Researcher: How does a nanobody cover a site where hydrophobic side chains lie among acidic ones that are costly to bury unpaired? The target is a KilA-N domain-containing protein from Halodesulfovibrio sp.

Target sequence: MKRQVELTFNGITALIESDDEGFFNLKDIWKSFKLPDSKRPQNWRDEMRRVLENDAKLRHYGKGRNSKLLADEDAVYAYAGWVQPEFAF

Starting nanobody: DVQLVESGGGLVQPGGSLRLSCAASESVFRSGFMAWYRQGPGEQRELVAVISSSGSTGYADSVKGRFTISRDNAKNMVYLLMSNLRPEDTAVYYCNRIYIPPWGQGTQVTVSS

Predicted structure:
Amino acid sequence: MKRQVELTFNGITALIESDDEGFFNLKDIWKSFKLPDSKRPQNWRDEMRRVLENDAKLRHYGKGRNSKLLADEDAVYAYAGWVQPEFAF
Amino acid sequence: DVQLVESGGGLVQPGGSLRLSCAASESVFRSGFMAWYRQGPGEQRELVAVISSSGSTGYADSVKGRFTISRDNAKNMVYLLMSNLRPEDTAVYYCNRIYIPPWGQGTQVTVSS
Repeated sequence: MKRQVELTFNGITALIESDDEGFFNLKDIWKSFKLPDSKRPQNWRDEMRRVLENDAKLRHYGKGRNSKLLADEDAVYAYAGWVQPEFAF
Repeated sequence: DVQLVESGGGLVQPGGSLRLSCAASESVFRSGFMAWYRQGPGEQRELVAVISSSGSTGYADSVKGRFTISRDNAKNMVYLLMSNLRPEDTAVYYCNRIYIPPWGQGTQVTVSS
């Protein structure tokens, strides 16, 4: 079932759609908002990321340039919070 | 429908202990992860600890070995046991699910001699 989330970075707001299974590709979000290299999803390595991955809310597929980091809605918001804490509130 | 009530803060000397409590509505508690965050003066809110619905836990490096997060699913409660407290732990502590408003008022923890 497709899902939608609304994200805002640096004053730019966009409505982002999931795949048919309700997962969002974090690399696509990073690219769409032109976020800095330091905020690439692969650089997100804190305990929140680890626990989300253990609960299958965040899933990594493939290697290198073809890899995907797929996130459900909760994991998208967690990524956004890691990228820009003031985005959180 | 989202209710978050933090309690248990206070003034404590360095090396002391406190136990924070978080009462959450059932809808918040069941939806996923619960976490503790803290915000010191002039600082951004930072993740302190996280616990999943399955009981997996994670901690910020600054509190590993000193803080313990736990949950009581029957009571919709989340706890943060803080031991060996340091002045840099001084902050307002908030509980919430991973990253979704609203926030509670928080509970103040002050570590000072």

Modeller: The structures are computed, so every effect on binding is a prediction, not a measurement. Numbering is sequential along each chain, with no antibody scheme. Initially, CDR1 and CDR2 cover the target's Glu47 to Lys57 stretch, while CDR3 lies against its Tyr77, Ala78, Gly81 and Ala88.

Researcher: What does mutating the binder's Ser53 to Thr do in CDR2?

Modeller: Predicted affinity holds steady. Either residue only grazes target Asp55, and the starting design remains the current lead.

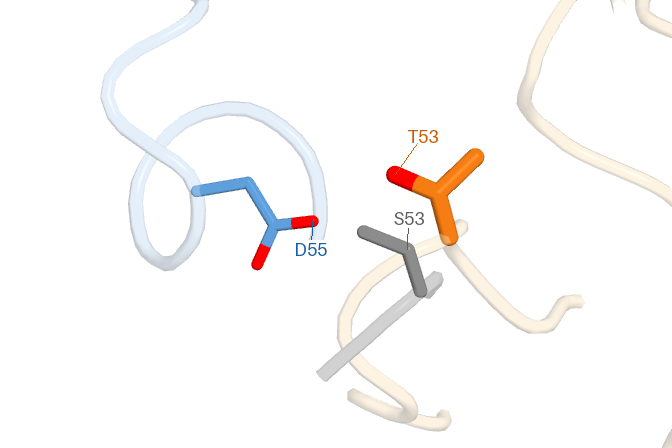
Ser53 to Thr beside target Asp55, with the old side chain gray, the new one orange and target residues blue. Dashes in these pictures mark polar contacts in a single prediction; the discussion ignores those that don't recur across predictions.

Researcher: And Gly58 to Gln, also in CDR2?

Modeller: That design comes out behind in the prediction. Glycine lightly touches target Glu47, Arg50 and Val51. The variant cannot be placed reliably, so the cause is uncertain.

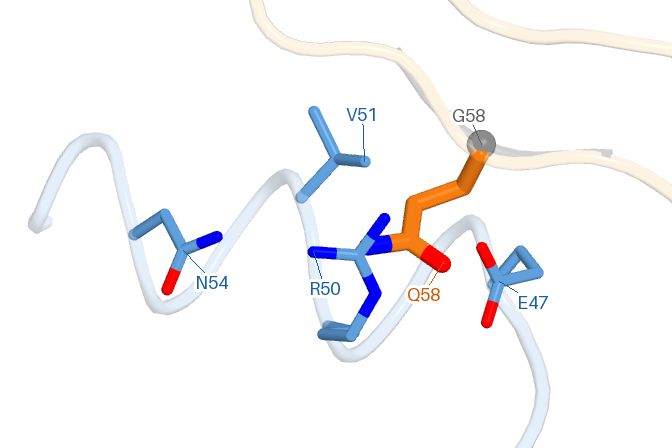
Gly58 to Gln, overlaid on the earlier pose, near target Glu47, Arg50, Val51 and Asn54.

Researcher: What about Ser52 to Gln with Ser56 to Gly in that loop?

Modeller: Predicted affinity falls. In the current lead, Ser52 hydrogen-bonds to target Asp55, and Ser56 skims target Val51 and Asp55. The variant has no dependable pose, and neither mutation can be singled out.

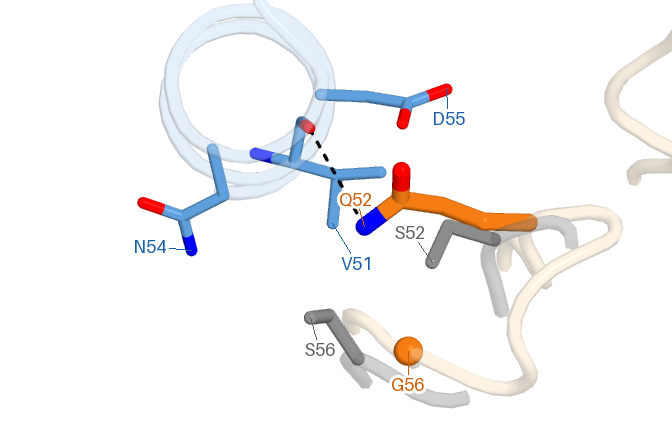
Ser52 to Gln and Ser56 to Gly near target Val51, Asn54 and Asp55.

Researcher: Ser31 to Glu in CDR1, with Gly58 to Tyr?

Modeller: The prediction is about level. Glu31 makes a backbone hydrogen bond with target Lys57, and Tyr58 rests against target Glu47 and Met48. However, backbone bonds from binder Thr57 and Tyr59 to target Arg50 and Glu47 disappear, perhaps offsetting the gains. Since tyrosine fits here, bulk alone seems unlikely to explain the Gln58 result.

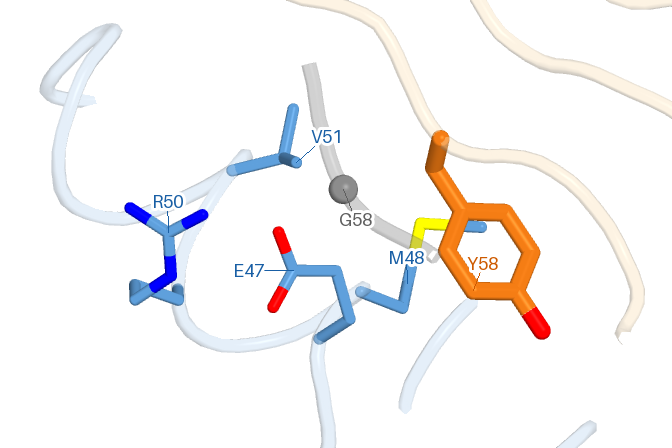
Gly58 to Tyr beside target Glu47, Met48, Arg50 and Val51.

Researcher: How about Ser31 to Tyr and Phe33 to Tyr, both in CDR1?

Modeller: Predicted affinity hardly moves. Tyr33 keeps the ring's packing against target Val51, Leu52 and Lys57 and hydrogen-bonds to target Asp55, but binder Ser54 loses its bond to that aspartate, suggesting an even trade. Tyr31 only brushes target Asp74.

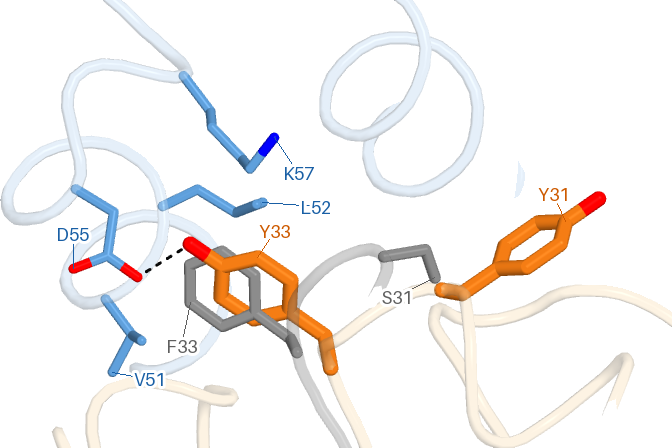
Phe33 to Tyr and Ser31 to Tyr, with target Val51, Leu52, Asp55 and Lys57.

Researcher: In CDR3, Tyr99 to Ile with Pro101 to Tyr?

Modeller: This design roughly ties in the prediction. Ile99 still meets target Gly81, exchanging Ala88 for Phe87, while Tyr101 scarcely reaches target Phe89. A new salt bridge between binder Arg97 and target Asp74 brings no evident net benefit.

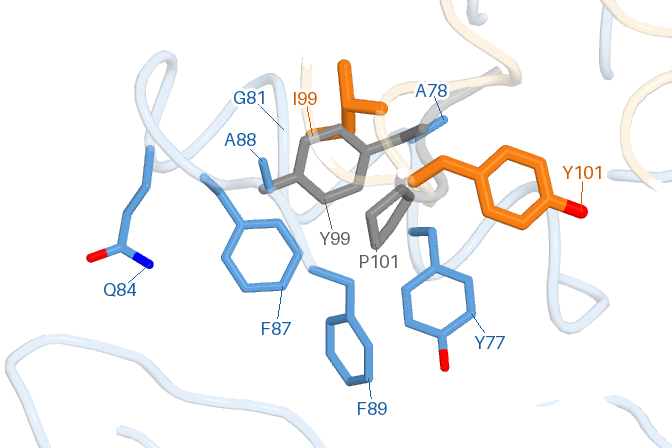
Tyr99 to Ile and Pro101 to Tyr near target Gly81, Phe87, Ala88 and Phe89.

Researcher: What happens with Gly58 to Asn?

Modeller: Predicted affinity falls. As with glutamine, an amide replaces glycine at the target's surface and no trustworthy pose emerges, so contacts cannot explain the loss.

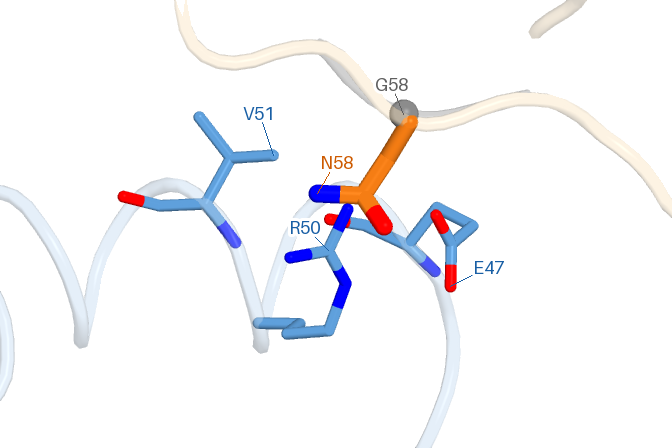
Gly58 to Asn, overlaid on the earlier pose, near target Glu47, Arg50 and Val51.

Researcher: And Ser54 to His in CDR2?

Modeller: Predicted affinity is essentially unchanged. Serine's hydrogen bond to target Asp55 gives way to a glancing contact, so that bond appears dispensable.

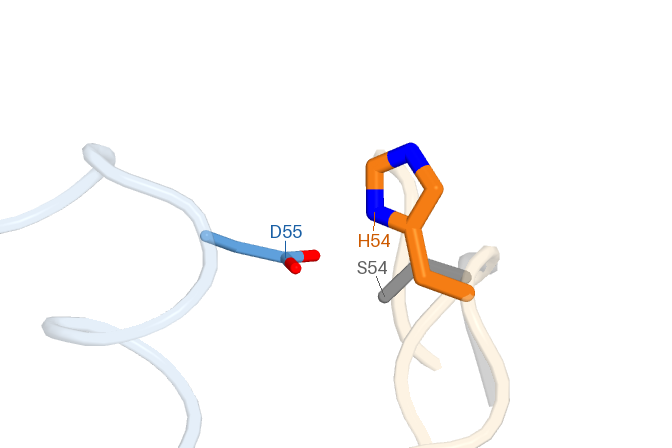
Ser54 to His beside target Asp55.

Researcher: Ser31 to Gly with Pro101 to Glu?

Modeller: The design comes out even in the prediction. Neither position engages the target much before or after, although the pose shifts and framework Trp103 reaches target Phe87. The starting nanobody is still the current lead.

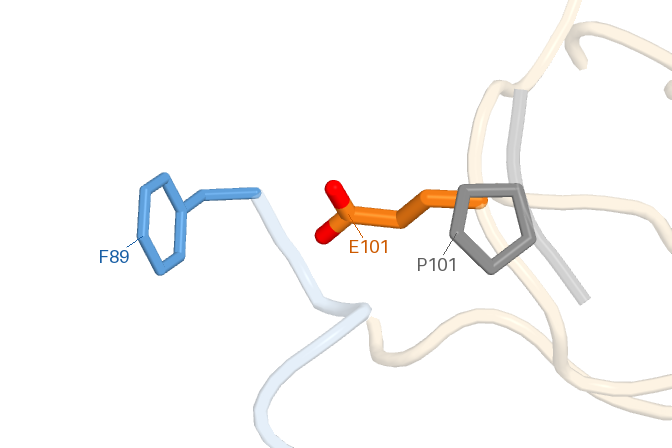
Pro101 to Glu, with target Phe89.

Researcher: What about Val50 to Phe in CDR2 with Ile100 to Arg in CDR3?

Modeller: Predicted affinity rises, making this the current lead. Phe50 keeps valine's contacts with target Met48 and Val51 and extends to Glu47. Arg100 lies against target Tyr77, as isoleucine does, and adds salt bridges to target Glu73 and Asp74. Arginine offers both a hydrocarbon stem and a positive tip, which plausibly suits this mixed patch. Either mutation could drive the gain, which comes despite lost backbone bonds at binder Thr57 and Tyr59.

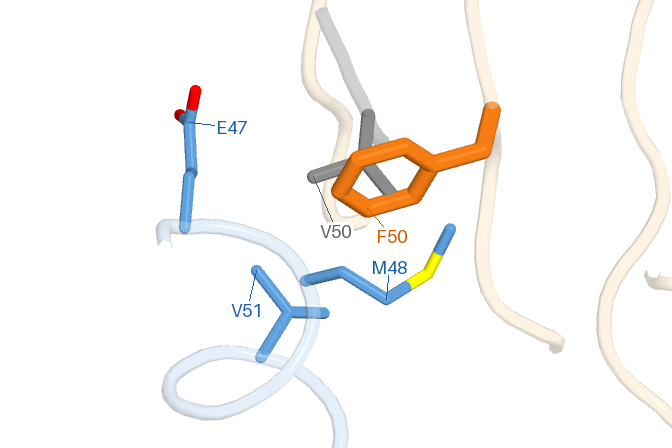
Val50 to Phe beside target Glu47, Met48 and Val51.

Researcher: From there, Phe50 to Trp with Ser52 to Leu?

Modeller: The pair comes out behind in the prediction and is dropped. Trp50 loses target Val51, and Leu52 puts a nonpolar group against target Asp55 in place of a hydrogen bond. Binder Phe33 also loses its hold on target Val51, Lys57 and Asp74, so the added bulk may disturb its seating.

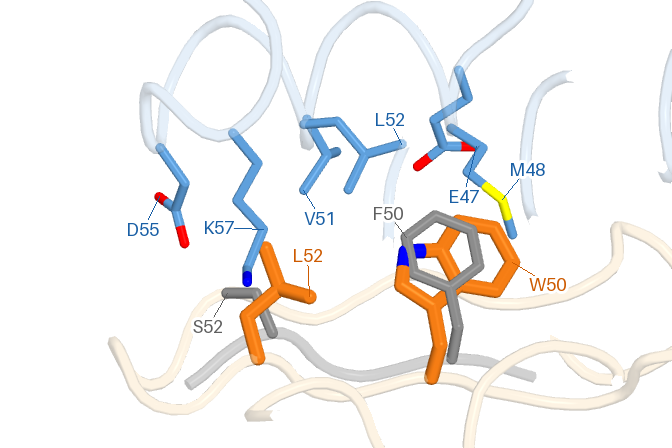
Phe50 to Trp and Ser52 to Leu near target Glu47, Met48, Val51 and Asp55.

Researcher: What does Gly32 to His do in CDR1?

Modeller: Predicted affinity rises sharply, and His32 joins the current lead. Where glycine only grazes target Lys57 and Asp74, histidine lies against Asp74 and hydrogen-bonds to it. Binder Arg100 gives up its salt bridge there, suggesting that a snug polar ring serves this carboxylate better.

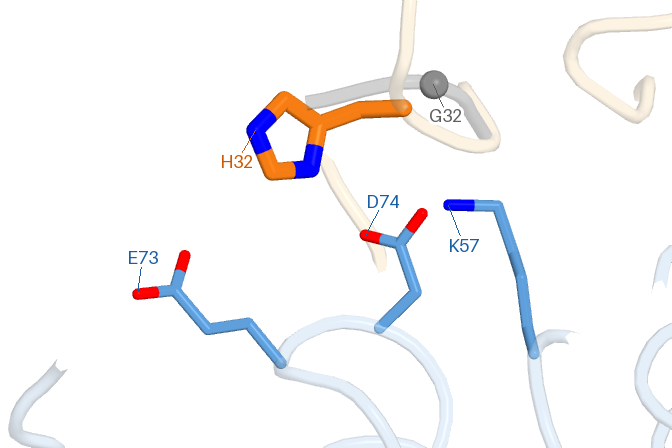
Gly32 to His near target Lys57, Glu73 and Asp74.

Researcher: Ser54 to Val with Ser56 to Gly?

Modeller: The prediction barely changes, so the current lead stays. Binder positions 52 and 54 lose their hydrogen bonds to target Asp55, position 56 still skims target Val51, and Arg100 regains target Asp74. Those serine bonds may be worth little, or the bridge may compensate.

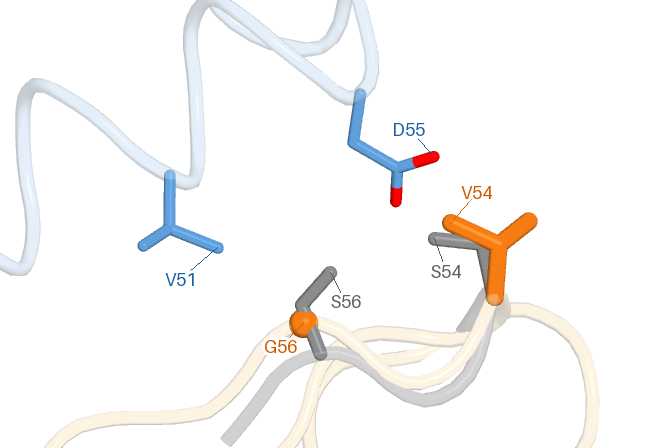
Ser54 to Val and Ser56 to Gly beside target Val51 and Asp55.

Researcher: How does Phe33 to Leu fare with Arg100 to Ile?

Modeller: Predicted affinity falls steeply, and the design is set aside. Leu33 retains target Met48, Leu52 and a backbone bond with Asp74, but loses Val51, Asp55 and Lys57. Ile100 keeps target Tyr77 but cannot pair with Glu73, which binder Arg97 picks up instead. Lost packing, lost charge or both could be responsible.

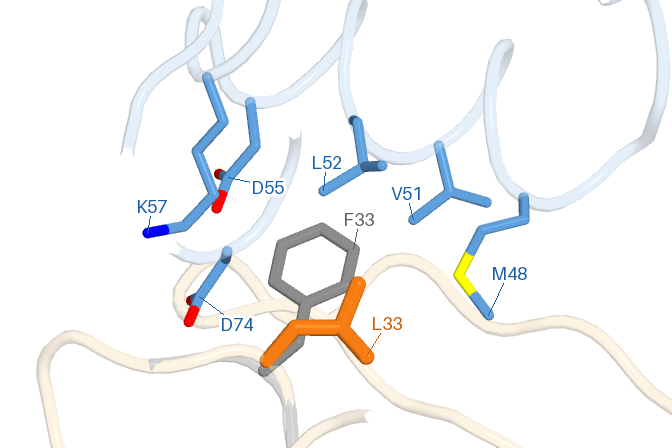
Phe33 to Leu among target Met48, Val51, Leu52, Asp55, Lys57 and Asp74.

Researcher: And Phe33 to Leu with Ile98 to Pro in CDR3?

Modeller: This design comes out ahead in the prediction and becomes the current lead. Leu33 sheds the same contacts, while Pro98 keeps target Met48 and Ala78, adds Asp74 and may stiffen the loop. Framework Gln44 and Leu47 gain target Glu86 and Met48, respectively. Leucine is tolerable in this setting, which implicates arginine's removal in the previous drop, though proline could be compensating.

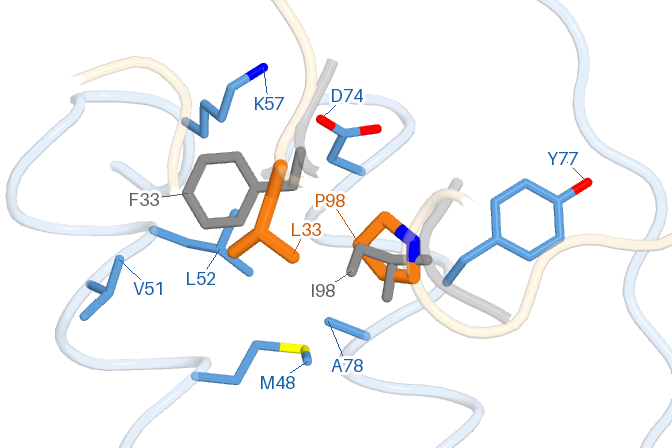
Phe33 to Leu and Ile98 to Pro near target Met48, Leu52, Asp74 and Ala78.

Researcher: What about Leu33 to Pro with Pro98 to Ile?

Modeller: Predicted affinity falls, so neither is kept. Pro33 touches target Leu52, Lys57 and Asp74 but loses Met48 and the backbone bond to Asp74, plausibly because proline lacks an amide hydrogen. Ile98 also loses target Asp74, so the effects cannot be separated.

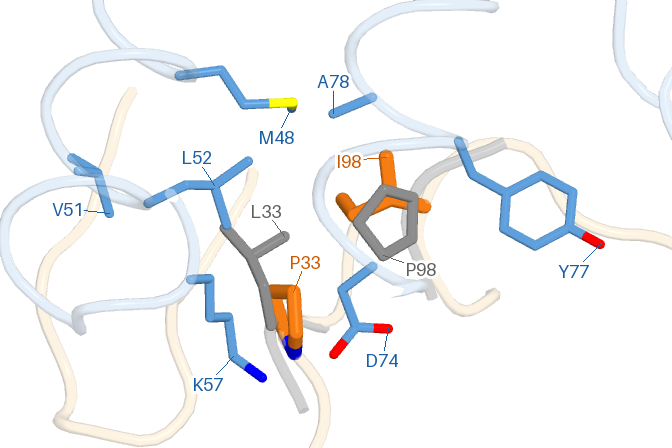
Leu33 to Pro and Pro98 to Ile near target Met48, Leu52, Lys57, Asp74 and Ala78.

Researcher: Which design is best overall?

Modeller: The one carrying His32, Leu33, Phe50, Pro98 and Arg100. It comes out far ahead of the start in the prediction, with a confidently modelled interface.

Final sequence: DVQLVESGGGLVQPGGSLRLSCAASESVFRSHLMAWYRQGPGEQRELVAFISSSGSTGYADSVKGRFTISRDNAKNMVYLLMSNLRPEDTAVYYCNRPYRPPWGQGTQVTVSS

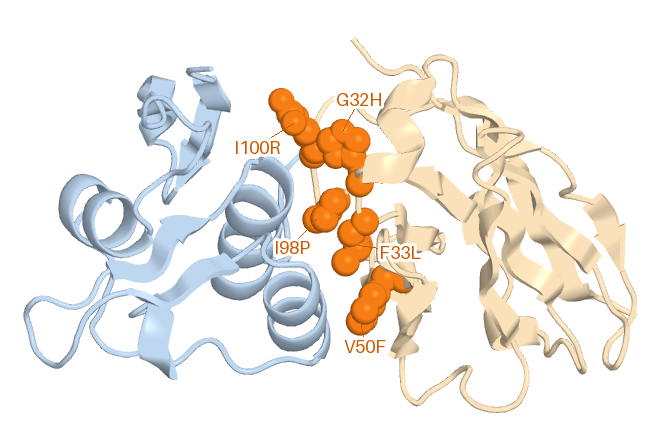
The final complex, with the target pale blue, the binder pale orange and side chains that differ from the start as orange spheres.

Researcher: So what does this target want from a binder?

Modeller: The predictions favor partners for its acids alongside close hydrophobic packing. The clearest case is histidine at binder position 32, hydrogen-bonding to target Asp74. Paired mutations support arginine at 100 against target Glu73 and Tyr77, and phenylalanine at 50, leucine at 33 and proline at 98 around target Met48. Binder positions 31, 53, 54 and 101 tolerate the substitutions seen, without predicted gain.

They disfavor glutamine or asparagine at binder position 58. With less certainty, because the mutations come in pairs, they also argue against enlarging Ser52, putting tryptophan at 50 or proline at 33, and removing the positive charge at 100.